Scientist: This site on a PadR family transcriptional regulator mixes tyrosine and proline rings with charged side chains, so a binder has to cover greasy surfaces without stranding the charges beside them.

The target sequence is: MNPFRHCGHSRHNWKSRGPHGHFAERAEHRHGGGRGGRRRIFDQGDLRLVVLQLISEKPRHGYDIIRAIEEKVGGAYSPSPGVVYPTLTLLEDIGHVRVTTDESARKLHEITPEGTEFLERNRESVDAIFARMAGIQQAQGQSAMPQIVRATENFNLALRMRLSRQPLTNEQANAIAAIIDQAATAVEQS

The starting minibinder is: SEDERDLAFVAKLQVEMLIEFLAGNSEGLEEMLNDIEGSAESPEAREKTREFKEFMRELQRLRGQ

This is the structural model for those sequences.
């Protein structure tokens, strides 16, 4: 059965560093779980298409790409730097972007003719991904204030950082729980 | 304000970079630090990014990375 064009998704063409790259192993499952404010909306091949499409609209630095993705989903998702920057290196290595370095040692990425051709071969996939992002953005505009969503994510990241440093003693765990309880009370009373 | 949003966004990226470093991944860290420092728009965001960059470089030196 051949369901639809591109249903097979050439998204798997993105294996320039061999079958097991550091980037691929790390990126695939970073935010895969839970209801959470973070839903996985990209597989590995999808991100390459999104990044390349953004560069095709204008030359960009990696920082700008991360910011643009977050804005296009209304803050619901932000790809980590540890995923985006290796993706940019891959795109340069395969000739889909070219890079110039500015005075601040930043890399500016510009699409090449080969990159443009790749986007056009995958146009249906690109359009579908961006339509999904736009739908997520619209849902965010009708939900709770985006500032509250981002603050919640920042708190979750800070908690992950603390927990990854050292195991908590019972005293430390109780102190953190008390902070969380106080915040919940303050929110309910505001 | 746009400056407050820029600071919040930079802070989020810095936390994610620190988490990756603590997990043993320092690949591409210097490139990320340079890009964020040069891309921050407000003077406050640039100063904080410079401070974070120095902190990460010292952390790399102490861990032999």
């Amino acid at each position: 059965m051949n369901p639809f064009r591109h249903c097979g998704h050439s998204r798997h063409n993105w294996k320039s560093r061999g079958p097991h790259g550091h980037f691929a192993e790390r990126a695939e499952h970073r935010h895969g779980g839970g209801r959470g404010g973070r839903r996985r909306i990209f597989d590995q091949g999808d991100l390459r298409l999104v990044v390349l499409q953004l560069i095709s609209e204008k030359p960009r630095h990696g920082y700008d790409i991360i910011r643009a993705i977050e804005e296009k989903v209304g803050g619901a998702y932000s790809p980590s730097p540890g995923v985006v920057y290796p993706t940019l290196t891959l795109l340069e290595d395969i000739g889909h972007v070219r890079v110039t370095t500015d005075e601040s040692a930043r890399k500016l990425h510009e699409i090449t003719p080969e990159g443009t051709e790749f986007l056009e071969r995958n146009r249906e996939s690109v359009d579908a991904i961006f339509a999904r992002m736009a739908g997520i953005q619209q849902a965010q505009g009708q939900s709770a204030m985006p500032q509250i969503v981002r603050a919640t994510e920042n708190f979750n990241l800070a908690l992950r950082m603390r927990l990854s440093r050292q195991p908590l003693t019972n005293e430390q765990a109780n102190a953190i729980a008390a902070i969380i309880d106080q915040a919940a009370t303050a929110v309910e009373q505001s | 304000s746009e400056d407050e949003r820029d600071l919040a966004f930079v802070a989020k990226l810095q936390v994610e970079m620190l988490i990756e470093f603590l997990a043993g991944n320092s690949e591409g860290l210097e490139e990320m630090l340079n890009d964020i420092e040069g891309s921050a728009e407000s003077p406050e965001a640039r100063e904080k990014t410079r401070e974070f960059k120095e902190f990460m470089r010292e952390l790399q030196r102490l861990r032999g990375q």

How do they meet?

Colleague: All structures and binding outcomes here are computed by a model, not measured. The binder's first helix lies along target Y63, I66, R67, E70 and P81, while its second reaches Y85, R106 and K107. Each round makes replacements in the parent, the best design so far.

Scientist: Take E2G+F9W. Binder E2 grazes target R67, and F9 rests against target Y63, I66, R67 and E70. What happens?

Colleague: The pair is predicted to diminish binding, so the parent stays. No reliable pose emerges. Tryptophan may crowd the site, or glycine may loosen the helix.

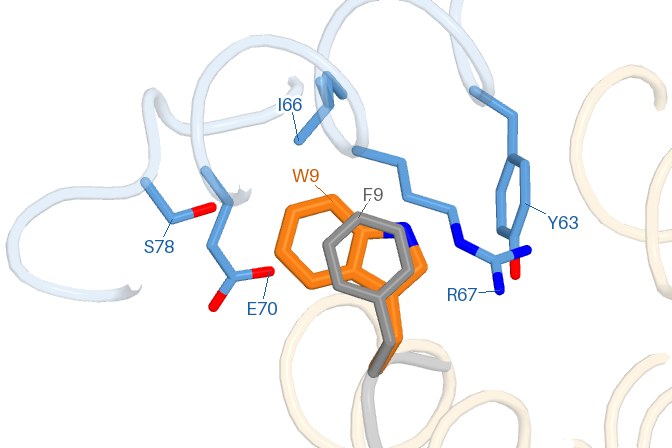
F9W laid onto the parent's pose near target Y63, I66, R67 and E70, with the old side chain gray, the new one orange and target residues blue. The close-ups each come from a single predicted structure, whose polar contacts are dashed; the description keeps to bonds found in a majority of the models.

Scientist: What about F9E+I36L? Binder I36, like F9, leans on target Y63.

Colleague: This variant is predicted to bind worse and is dropped. Its placement is uncertain. Glutamate would trade a ring for a negative charge near target E70, a plausible cost, though I36L could contribute.

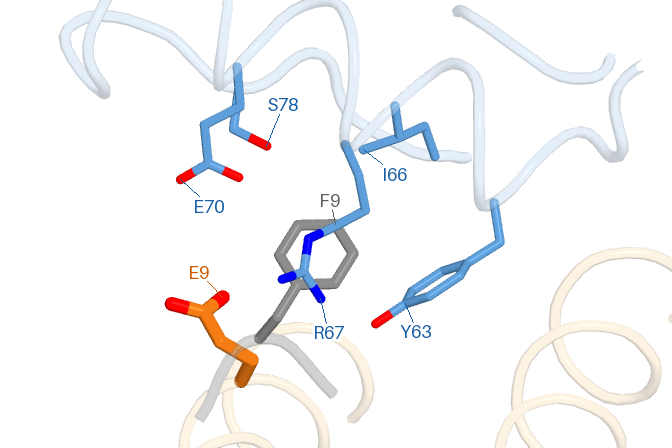
F9E beside target Y63, I66, R67 and E70.

Scientist: In K12H+M32H, binder K12 starts with a salt bridge to target E70, and M32 sits against target P81 and Y85.

Colleague: The predicted effect is negative, and neither is kept. The model cannot settle on a pose. Histidine, being mostly neutral yet polar, may be a poor substitute for either lysine's charge or methionine's greasy chain.

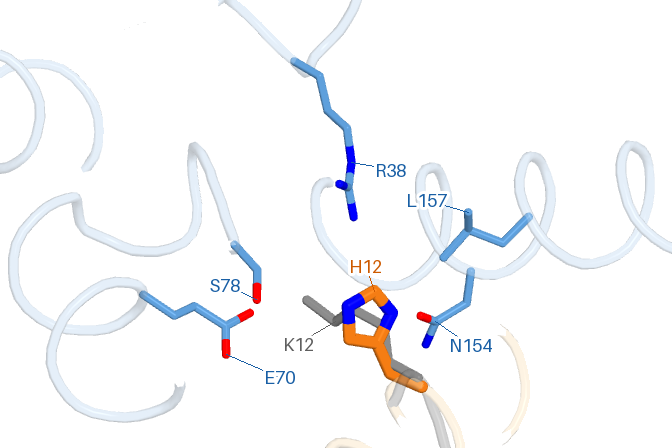
K12H laid onto the parent's pose near target E70 and S78.

Scientist: And D35M alone? Binder D35 hydrogen-bonds to the backbone of target G62 and Y63, and both touches and hydrogen-bonds to target Y85.

Colleague: The modelled interface deteriorates sharply, so aspartate stays. There is no trustworthy pose to inspect, but methionine cannot reproduce a carboxylate's hydrogen bonds, which probably anchor the second helix.

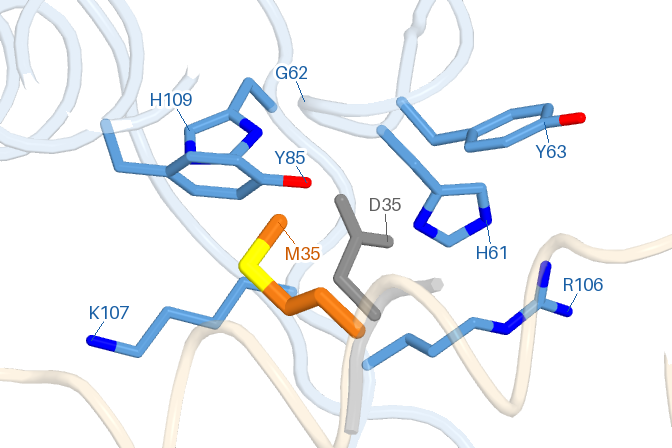
D35M laid onto the parent's pose near target G62, Y63 and Y85.

Scientist: How does R5Y+E41Q fare? Binder R5 has no lasting contact, while E41 forms a salt bridge with target R67.

Colleague: Predicted binding is about the same, and the parent stands. Y5 lies against target R67 and hydrogen-bonds to E70, while Q41 loses the bridge. Gain and loss may cancel.

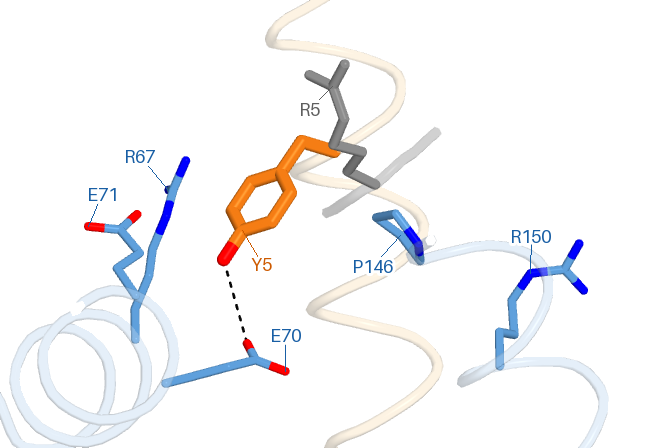
R5Y near target R67 and E70.

Scientist: Consider V15S+M32V. Binder V15 makes no regular contact, and M32 covers target P81 and Y85.

Colleague: This is predicted to boost binding greatly, and it becomes the parent. The pose shifts, and binder E4 now meets target P146, Q147 and R150. V32 keeps methionine's partners, while S15 brushes target N156, L157 and R160. Smaller side chains may let this second target surface come close, though the round cannot apportion credit.

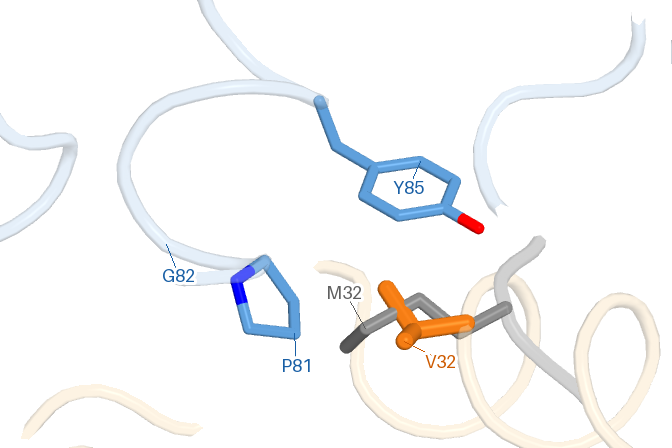
M32V beside target P81, G82 and Y85.

Scientist: What does G28Y do? Binder G28 sits in a loop, with no steady hold on the target.

Colleague: The modelled interface improves, and Y28 is carried forward. Its ring lies on target Y85 and P86, and its hydroxyl can supply the new hydrogen bond to T89, a likely double benefit. Binder E31 also reaches target Y85, and binder R63 bonds to the backbone of target S164. Binder D35 gives up its bond to target Y63, and binder F52 leaves target M161.

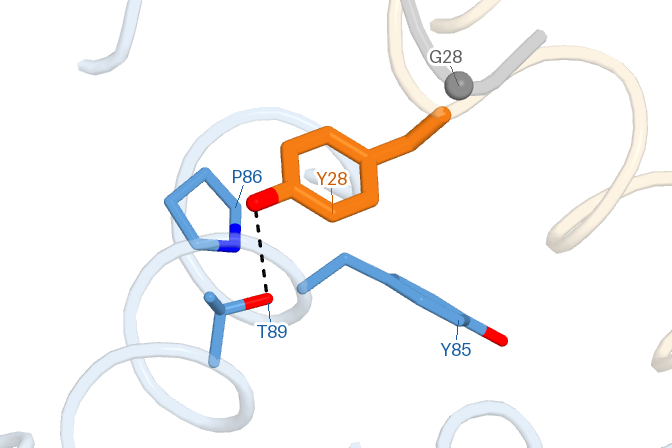
G28Y beside target Y85, P86 and T89.

Scientist: Then G24W+N34S? Binder G24 is another loop glycine without a regular partner, and N34 just skims target R106.

Colleague: It is predicted to bind far worse and is discarded. W24 finds no stable partner, and S34 still skims R106. Binder E20 gains hydrogen bonds to target S80 and G82, while binder L59 leaves target S164. These contacts don't explain so large a drop; perhaps the loop needs glycine's flexibility.

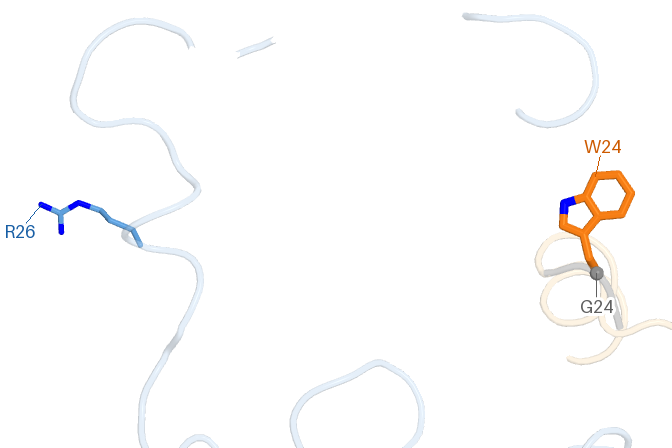
G24W with target R26.

Scientist: With A8H+A11L, binder A8 starts against target V149 and R150, and A11 against target E153.

Colleague: The predicted effect is neutral, so the alanines remain. H8 adds target E153, L11 adds R150 and N154, and binder K48 bonds to N154. However, binder E4 loses its packing against R150, and L59 leaves target S164. The added bulk seems to exchange some contacts for others.

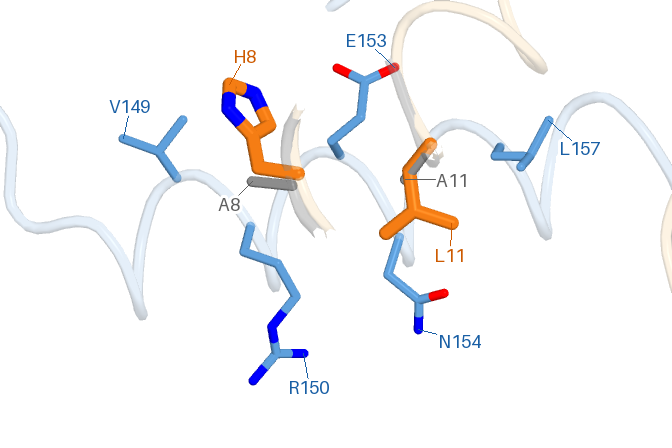
A8H+A11L near target V149, R150, E153 and N154.

Scientist: What about S15I? Binder S15 lightly touches target E153, N156, L157 and R160.

Colleague: That replacement is predicted to diminish binding, and serine stays. I15 holds no steady contact, and the pose shifts: binder M17 meets target P81, while E4 leaves target P146, Q147 and R150. Valine here also went without those E4 contacts, suggesting that a branched, greasy side chain keeps this surface away.

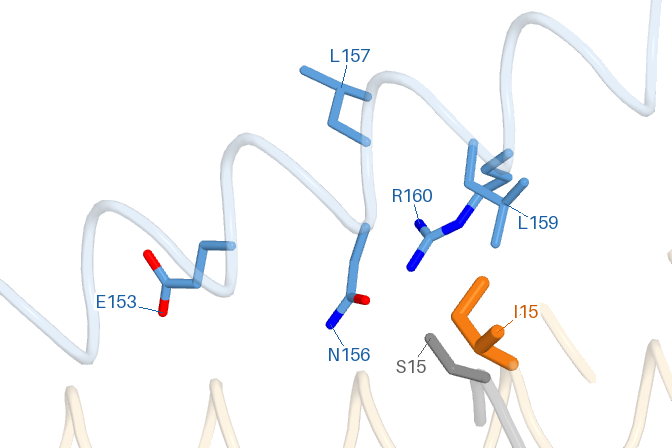
S15I near target E153, N156, L157 and R160.

Scientist: And L18M, where binder L18 nestles against target R160, M161 and S164?

Colleague: The modelled interface is about as good as before, and leucine is retained. M18 touches target L157, R160 and M161, while binder L22 and R63 lose target S164. Either hydrophobic chain appears able to cover this patch.

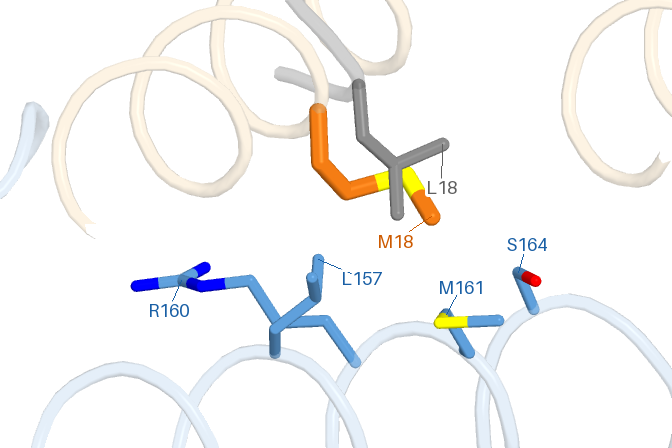
L18M among target L157, R160, M161 and S164.

Scientist: Suppose F9W comes by itself, with binder F9 still against target Y63, I66, R67 and E70.

Colleague: The predicted effect is negative, so phenylalanine stays. W9 keeps those partners and even adds a hydrogen bond to Y63, so the contacts don't account for it. The larger ring may fit less comfortably, which would agree with the earlier tryptophan variant.

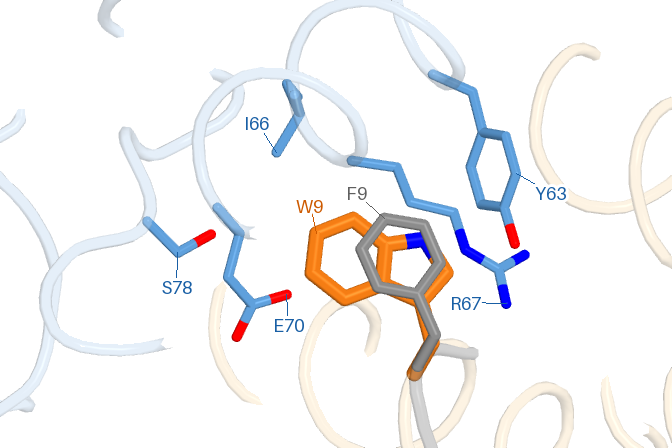
F9W against target Y63, I66, R67 and E70.

Scientist: How about A11H+F55I? Binder A11 touches target E153, and F55, in the third helix, rests on target M161 and R165.

Colleague: The modelled interface deteriorates, and the parent is unchanged. Neither new residue keeps a regular contact. The pose moves, with binder M17 meeting target P81 and E4 leaving target P146, Q147 and R150. Histidine may sit badly there, or isoleucine may lack the ring's reach.

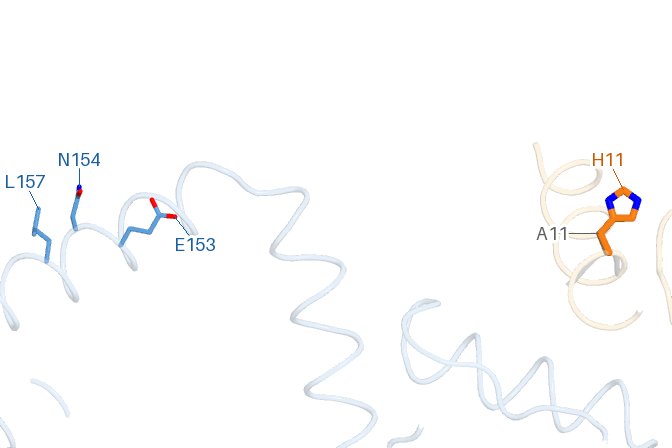
A11H near target E153, N154 and L157.

Scientist: In D6E+E20D, binder D6 has a hydrogen bond to target Y63 and a salt bridge to R67, while E20 grazes target S80 and G82.

Colleague: The variant is predicted to bind better and becomes the parent. E6 keeps both interactions and also lies against R67, while D20 hydrogen-bonds to the backbone of G82. The charges are unchanged, so better-matched length is the likely reason, at either position or both.

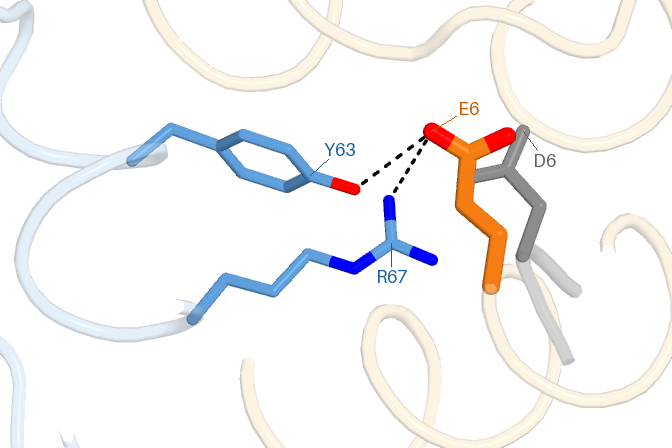
D6E beside target Y63 and R67.

Scientist: What comes of Y28L+E31D? Binder Y28 touches target Y85 and P86 and bonds to T89. Binder E31 lies against target Y85 and K107, forming a salt bridge with the lysine.

Colleague: Together they are predicted to diminish binding, and both are rejected. L28 keeps only Y85, and D31 loses its partners, although binder D35 regains its bond to target Y63. Leucine has no hydroxyl and aspartate may be too short; either could matter.

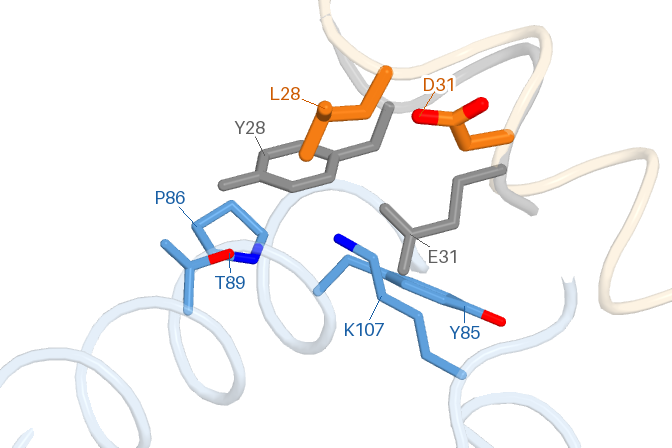
Y28L+E31D near target Y85, P86, T89 and K107.

Scientist: Take A8M+F55I, with binder A8 on target V149 and R150, and F55 on target M161 and R165.

Colleague: It is predicted to bind worse, so the parent holds. M8 only brushes target E153, I55 has no lasting contact, and the shifted pose separates binder E4 from target P146, Q147 and R150. Both F55I variants behave alike, casting suspicion on the lost ring, but neither isolates it.

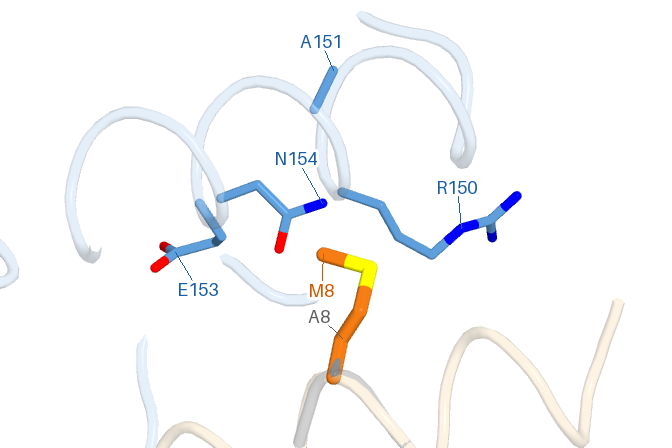
A8M near target R150 and E153, with the parent laid onto the variant's pose.

Scientist: And L13V+E16Y? Binder L13 contacts target Y63, I66 and P81, and E16 touches target S80.

Colleague: Predicted binding hardly changes, and the parent is kept. V13 loses I66, while Y16 spreads over target S78, S80 and P81 and bonds to the backbone of S78. Binder E6 loses target Y63 and R67. The tyrosine's gains may offset those losses.

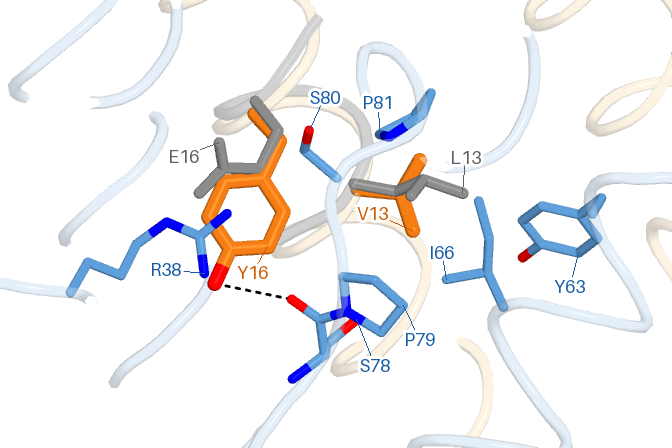
L13V+E16Y near target Y63, I66, S78, S80 and P81.

Scientist: Which design is best overall?

Colleague: The one carrying D6E+V15S+E20D+G28Y+M32V. It is predicted to bind far better than the start, with a confidently modelled interface.

Its sequence is: SEDERELAFVAKLQSEMLIDFLAGNSEYLEEVLNDIEGSAESPEAREKTREFKEFMRELQRLRGQ

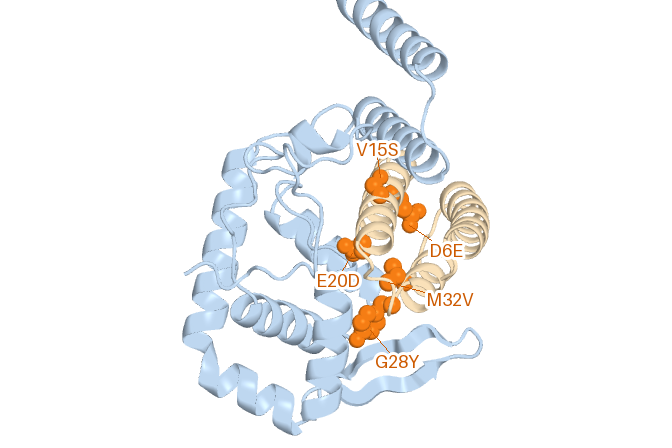
The final complex, with the target pale blue, the binder pale orange and side chains that differ from the start as orange spheres.

Scientist: So what does this target want from a binder?

Colleague: The predictions favor covering two surfaces at once. On the first, binder F9, L13 and V32 supply hydrophobic cover around target Y63, I66, P81 and Y85, and a tyrosine at binder position 28 reaches target P86 and T89. Acids of suitable length surround them: binder D35 for target G62, Y85 and R106, E6 for R67, E31 for K107 and D20 for G82. Binder K12 pairs with target E70. The single replacements make the clearest cases for F9, Y28 and D35.

On the second surface, they favor a small serine at binder position 15, which seems to let E4 reach target P146, Q147 and R150. Leucine or methionine suits binder position 18, near target R160 and M161, and the F55 ring is probably worth keeping against target M161 and R165.

They disfavor methionine at binder position 35, isoleucine at 15 and tryptophan at 9. Extra bulk at 8 and 11 brings no predicted gain, and replacing loop G24 looks risky, though those changes come only in pairs.